Substitutions in a minibinder against an RNA binding protein

The target is an RNA binding protein, or possibly one domain of it.

Target sequence: MDILGYVVQQRVVINLKSGTAVMGVVTAKKRTFCIVRDAEVVEPGAHPVRADGEVLIERADIDYIQLPERR

Starting binder: SLKELVDEVIEEVKKKEPKSKRELAEILAEVIKKNGFNVTLDFFGDEGDEPFIIEVDSEDLEDYSEEERKAFLLAIHEAFHKARQILKKNQQ

Structure prediction before any mutation:
């Protein structure tokens, strides 16, 4: 089962293997990446930084996803 | 507090010395549950290093502001990151 299929159209925190986190709405899933809008990027120990436009995240870079979603 | 959550994760990681990402995720979830939240882990593989989703039940978070909810999610990010760094050093 595809991890991104569980989170499309939801606001999540995507934790990358590098330690970077991307907070935003997953608006699309593609074969090798997903698209996140309304995004903030968080380096370990730093405050979130707003990202303009779309953020593309490679599926292979995803470590885990936090889903604080309502039902 | 959120600092206490991070510290508790670190203490449990040092104590249990998890050998996989899955075991680390389970420790994280255990600490969050001890702090009064409902947590579900969904793993997308079976090798112990697979990506996962951690779901936190919003019922306990209904009294939190949006900023407080965001800070909570970032604390989880910090705890997992620090725990990973500790385990990485212990394998050297």
């Amino acid at each position: 089962m595809d991890i991104l299929g569980y989170v499309v159209q939801q606001r999540v925190v995507i934790n990358l293997k590098s330690g970077t986190a991307v907070m935003g709405v997953v608006t699309a899933k593609k074969r090798t990446f997903c698209i996140v809008r309304d995004a903030e990027v968080v380096e370990p120990g730093a405050h979130p930084v707003r990202a303009d436009g779309e953020v593309l995240i490679e599926r292979a870079d995803i470590d885990y996803i936090q889903l604080p979603e309502r039902r | 507090s959120l600092k206490e959550l991070v510290d508790e994760v670190i203490e449990e990681v040092k104590k249990k010395e998890p050998k996989s990402k899955r075991e680390l995720a389970e420790i994280l979830a255990e600490v969050i549950k001890k702090n009064g939240f409902n947590v579900t882990l969904d793993f997308f593989g079976d090798e112990g290093d697979e990506p996962f989703i951690i779901e936190v039940d919003s019922e306990d978070l209904e009294d939190y502001s949006e900023e407080e909810r965001k800070a909570f999610l970032l604390a989880i990010h910090e705890a997992f990151h620090k725990a990973r760094q500790i385990l990485k050093k212990n394998q050297q």

All structures and outcomes here are computed predictions, and none comes from a binding experiment.

1. Ile76Leu is inferior by the score to the starting design, which remains the incumbent. In binder helix 4, Ile76 rests against target Gln66, whereas leucine only grazes that residue and target Tyr64. Binder Leu74 also loses target Met23. The side chains are isomers, so shape probably matters here more than hydrophobicity.

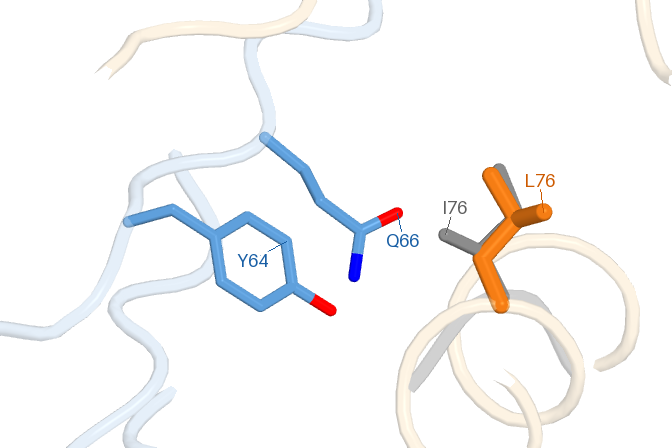
Ile76Leu beside target Tyr64 and Gln66, with the old side chain gray, the new one orange and target residues blue, as in all close-ups. Here and below, any dashes link polar atoms that lie close in one sampled model; only those that persist from model to model count as bonds in the text.

2. Ser58Pro/His81Phe is superior by the score and becomes the incumbent. In helix 4, Phe81 keeps histidine's contact with target Pro44 and adds target Gly19, plausibly because a nonpolar ring suits proline and exposed backbone. In helix 3, Ser58 had no lasting contact, and proline just brushes target Arg70 and Arg71. Binder Leu74 loses target Met23. The gain cannot be assigned to either substitution alone.

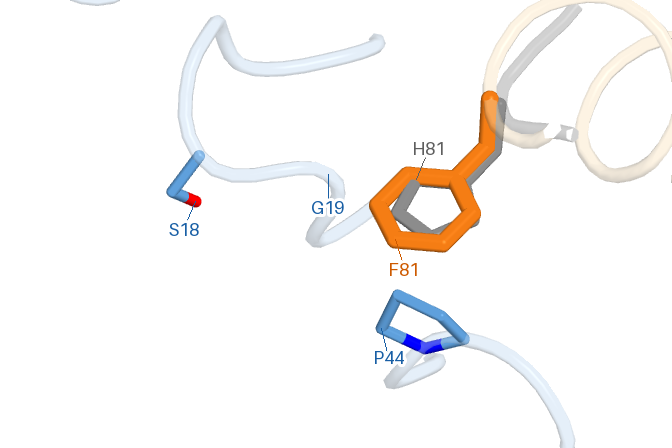
His81Phe with target Ser18, Gly19 and Pro44.

3. Ile53Phe is far inferior by the score. Ile53, on binder strand 2, lies against target Ile3, Tyr6 and Leu67. Phenylalanine retains these and reaches target Val7 and Ile65, while binder Pro51 gains target Ile3 and Ile62 and binder Phe44 loses target Asp2. Despite the added contacts, the ring may be too bulky for this hydrophobic site.

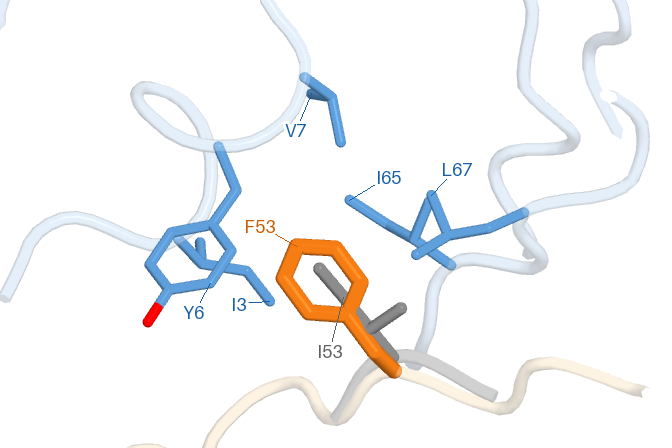
Ile53Phe among target Ile3, Tyr6, Val7, Ile65 and Leu67.

4. The mutant Ile53Val/His77Asn is inferior by the score. Valine touches the same target residues as isoleucine, with less bulk. In helix 4, Asn77 preserves histidine's hydrogen bond to the target Gly19 backbone but trades target Ala21 for Asn15. Binder Asp42 and Pro51 pick up target Tyr6 and Ile3, respectively, and binder Lys70 loses target Pro48. Either substitution could be responsible.

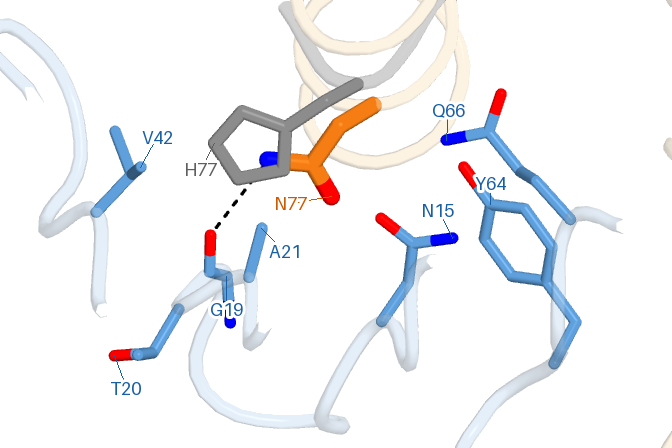
His77Asn near target Asn15, Gly19 and Ala21.

5. By the score, Ile76Ala is far inferior to the incumbent. Packing against target Gln66 disappears, although the backbone at 76 now hydrogen-bonds to target Tyr64 and binder Pro51 meets target Ile3. A methyl group presumably cannot fill the space that isoleucine occupies.

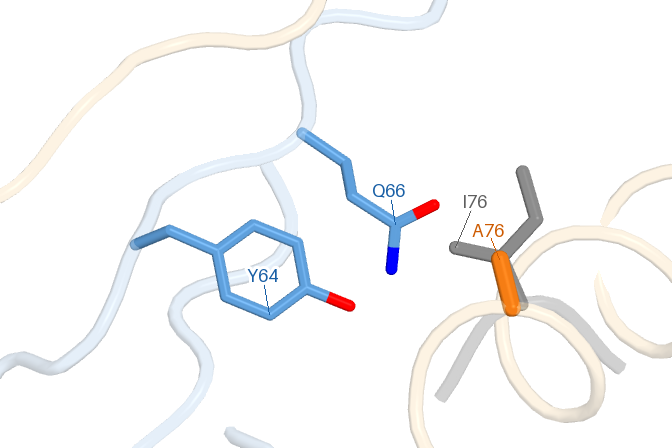
Ile76Ala with target Tyr64 and Gln66.

6. Leu74Gly/Phe81Glu proves inferior by the score. Glycine gives up leucine's contacts with target Val42 and Pro48 and may destabilize helix 4. Glutamate abandons target Gly19 and Pro44 and puts a negative charge near target Asp63. Binder Lys70 and Leu73 also shed packing, though binder Arg84 gains a hydrogen bond to the target Lys17 backbone. Lost nonpolar surface and charge repulsion could both contribute.

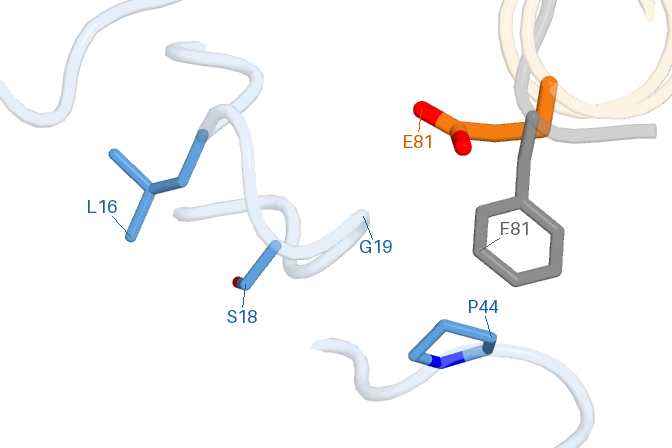
Phe81Glu near target Leu16, Ser18, Gly19 and Pro44.

7. His77Ser is superior by the score and is carried forward. Histidine bonded to the target Gly19 backbone and touched target Ala21; serine instead hydrogen-bonds to target Asn15 and Gln66. Binder Val56 gains backbone pairing with target Leu67, binder Lys21 packs against target Asp63, and binder Leu74 recovers target Met23, though binder Lys70 loses target Pro48. A small hydroxyl side chain seems to suit these amides and may let the helix sit closer.

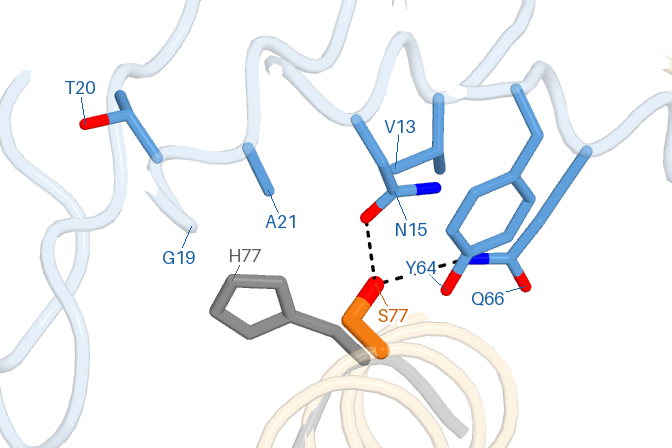
His77Ser with target Asn15, Gly19, Ala21 and Gln66.

8. Ser77Phe comes out far inferior by the score. The ring lies against target Gly19, Ala21, Glu43 and Pro44, but cannot make serine's hydrogen bonds to target Asn15 and Gln66. Broader contact apparently does not replace a compact polar fit.

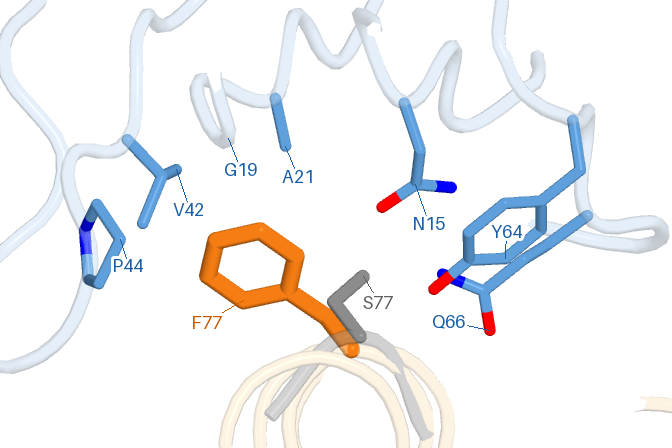
Ser77Phe near target Asn15, Gly19, Ala21, Pro44 and Gln66.

9. Glu55Leu/Ile76Thr is also far inferior by the score. On strand 2, Leu55 keeps glutamate's contact with target Leu67 and adds target Glu69, while binder Val56 loses its backbone pairing. Thr76 still touches target Gln66 but is smaller and more polar than isoleucine. The earlier results at 76 make threonine a suspect, though its effect is not isolated.

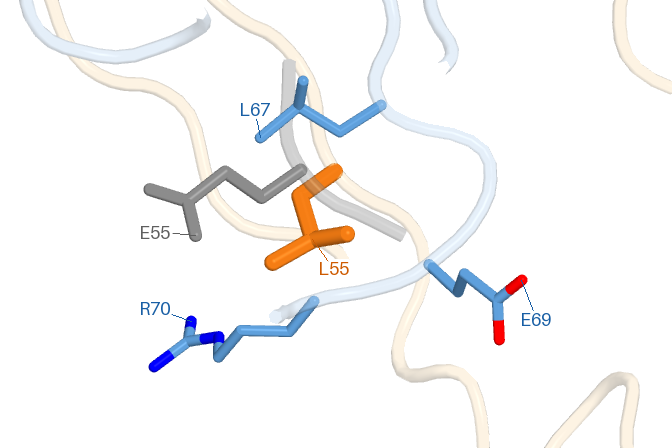
Glu55Leu beside target Leu67, Glu69 and Arg70.

10. The score rates Lys70Phe inferior. In helix 4, lysine lies along target Met23 and forms a salt bridge with target Glu40. Phenylalanine keeps Met23 and adds target Pro48, but the bridge is gone, as is the backbone pairing of binder Val56. Lysine probably fits because it offers both a nonpolar stem and a positive tip.

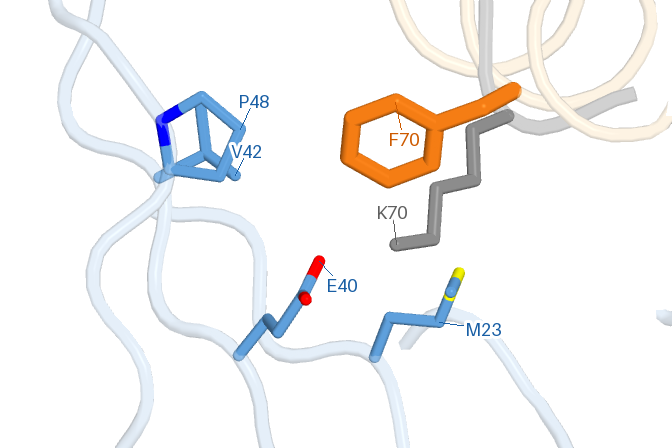
Lys70Phe with target Met23, Glu40, Val42 and Pro48.

11. Pro51Ala is far inferior by the score. At this binder loop position, both residues only skim target Ile3, Ile62 and Asp63, so the local contacts do not explain the drop. Binder Val56 loses its pairing with target Leu67, hinting that proline's rigidity helps position strand 2.

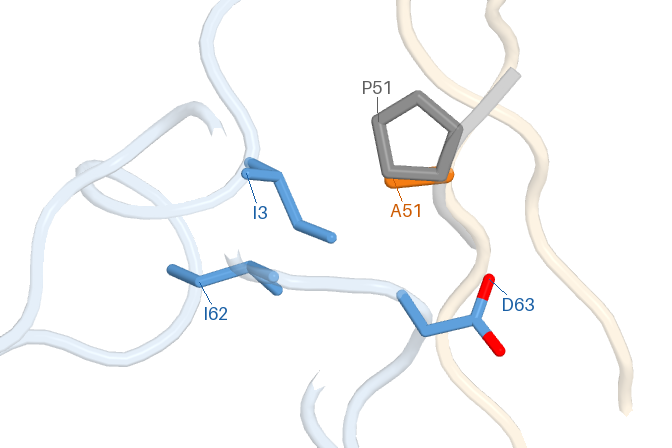
Pro51Ala near target Ile3, Ile62 and Asp63.

12. With Asp42Lys, the mutant is superior by the score and replaces the incumbent. Aspartate on binder strand 1 had no persistent target contact, whereas lysine lies against target Tyr6. Its long, flexible, positively charged side chain may suit the aromatic ring better than a short carboxylate does.

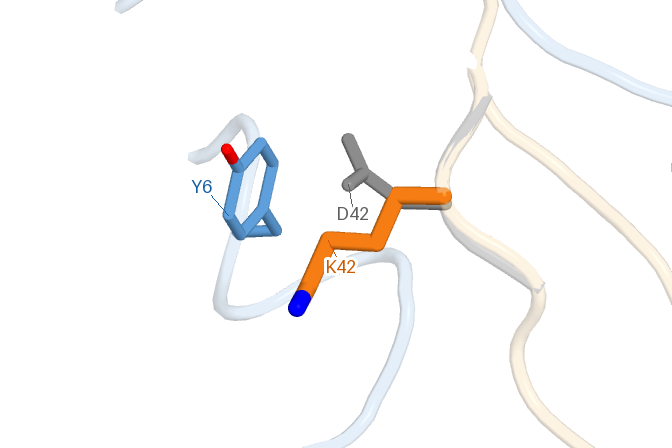
Asp42Lys beside target Tyr6.

13. Val56Ile is about level with the incumbent by the score and is not kept. Both residues on strand 2 pair with target Leu67 through the backbone, an interaction that an extra methyl group would be expected to leave intact.

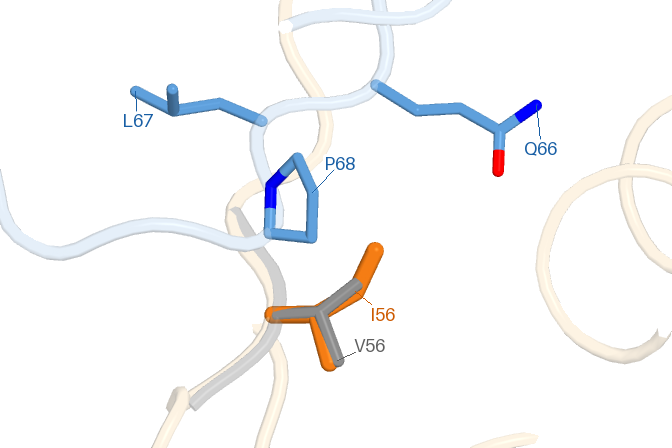
Val56Ile alongside target Gln66, Leu67 and Pro68.

14. Lys42Tyr is inferior by the score. Tyrosine contacts target Tyr6, as lysine does, and adds a hydrogen bond to it. However, binder Glu55 loses the hydrogen bond and packing it has with Tyr6 in the incumbent. The new ring may displace a useful neighbor, and the positive charge is lost too.

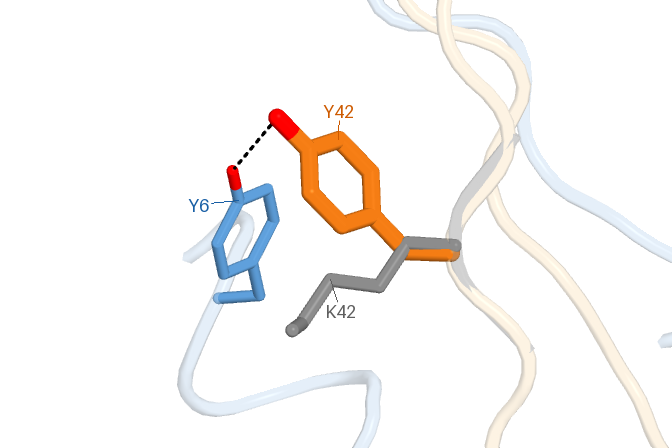
Lys42Tyr beside target Tyr6.

15. Ile10Val leaves the score essentially unchanged, and the incumbent stays. Neither residue in binder helix 1 makes a lasting target contact, and the fold appears to tolerate the smaller side chain.

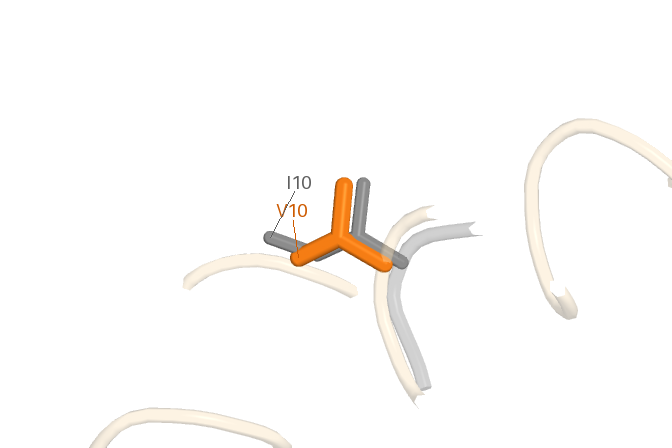
Ile10Val, with no target residue close enough to draw.

16. Ile54Ala/Val56Ile is far inferior by the score. Ala54 keeps the strand 2 backbone bonds to target Ile65 and Leu67 but loses isoleucine's packing on target Tyr64. Ile56 stays paired and adds target Pro68. Binder Lys42 loses target Tyr6 and binder Phe44 loses target Asp2 and Ile3, while binder Pro51 and Phe81 gain contacts. Since Val56Ile alone was neutral, Ile54Ala is the likely cause, suggesting that strand pairing needs side-chain support.

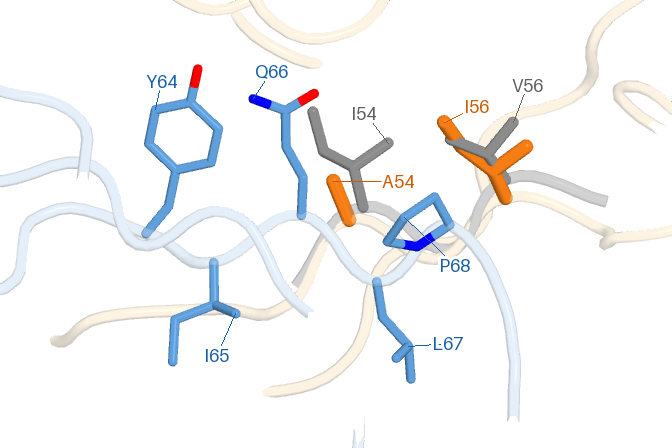
Ile54Ala/Val56Ile along target Tyr64, Ile65, Gln66, Leu67 and Pro68.

17. By the score, Leu74Ala is inferior. Leucine in helix 4 covers target Met23 and Val42, whereas alanine scarcely reaches Met23. Alanine favors helices, so the missing hydrophobic contact is the likelier explanation, consistent with the earlier mutant containing Gly74.

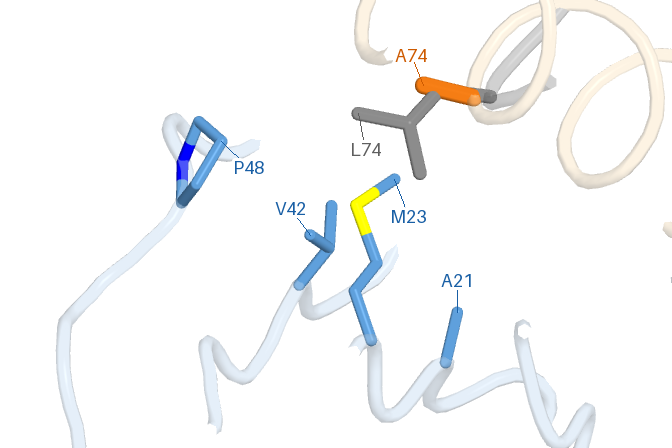
Leu74Ala with target Ala21, Met23, Val42 and Pro48.

18. Lys21Arg/Leu73Phe turns out far inferior by the score. In helix 2, arginine retains lysine's salt bridge and hydrogen bond to target Asp63 and its backbone, but no longer packs against it. In helix 4, Phe73 keeps leucine's contacts with target Val13, Gln66 and Pro68, and binder Pro51 gains target Ile3. These small changes do not account for the drop; either larger side chain may fit poorly.

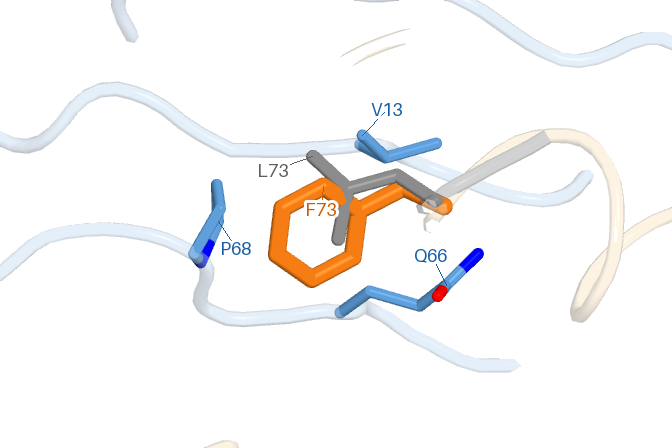
Leu73Phe among target Val13, Gln66 and Pro68.

19. Phe44Leu is far inferior by the score. From a binder loop, phenylalanine covers target Met1, Asp2, Ile3 and Tyr6. Leucine loses Asp2 and keeps the others, while binder Pro51 gains target Ile3. The broad, flat ring probably covers the target's N-terminal patch more completely.

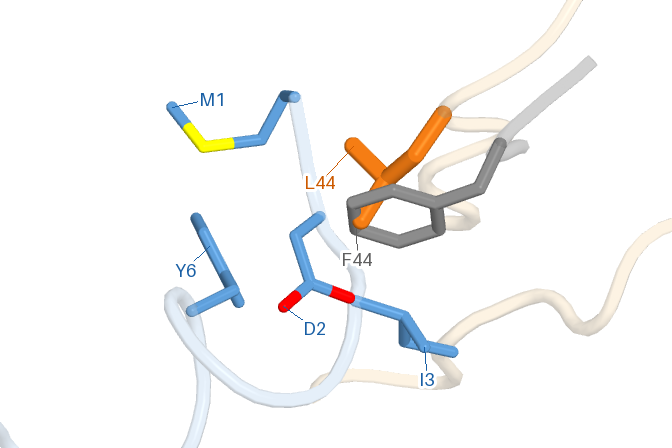
Phe44Leu against target Met1, Asp2, Ile3 and Tyr6.

The best design overall is the mutant from trial 12, carrying Asp42Lys/Ser58Pro/His77Ser/His81Phe relative to the start. It is far superior to the starting design by the score, and its interface is predicted with confidence.

Final binder: SLKELVDEVIEEVKKKEPKSKRELAEILAEVIKKNGFNVTLKFFGDEGDEPFIIEVDPEDLEDYSEEERKAFLLAISEAFFKARQILKKNQQ

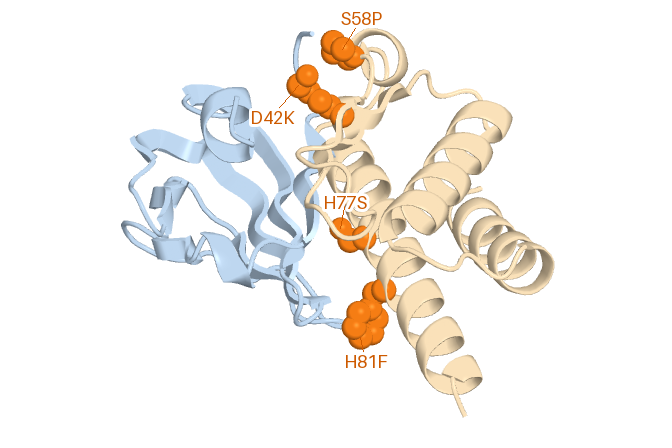
The final complex, with the target pale blue, the binder pale orange and side chains that differ from the start as orange spheres.

The predictions favor a binder that pairs a strand with target Ile65 and Leu67, through the backbones of binder Phe52, Ile54 and Val56. Bulky nonpolar side chains at binder 52 and 54 cover target Tyr64, and Pro51 is preferred just ahead of the strand. Around target Ile3 and Tyr6, the favored binder residues are an aromatic Phe44, a medium-sized Ile53, and Lys42 alongside Glu55.

Along helix 4, the predictions favor aliphatic Leu73, Leu74 and Ile76 against target Val13, Met23, Val42 and Gln66, and a small, polar Ser77 for target Asn15 and Gln66. Phe81 over target Gly19 and Pro44 is supported only together with Pro58. Positive binder residues meet the target's acids: Lys70 pairs with Glu40, and Lys21 and Arg84 with Asp63.

The predictions disfavor rings at binder positions 42, 53, 70 and 77, smaller side chains at 44, 54, 74 and 76, and probably a negative charge near target Asp63. Added contacts do not reliably improve predicted binding when they disturb the surrounding fit.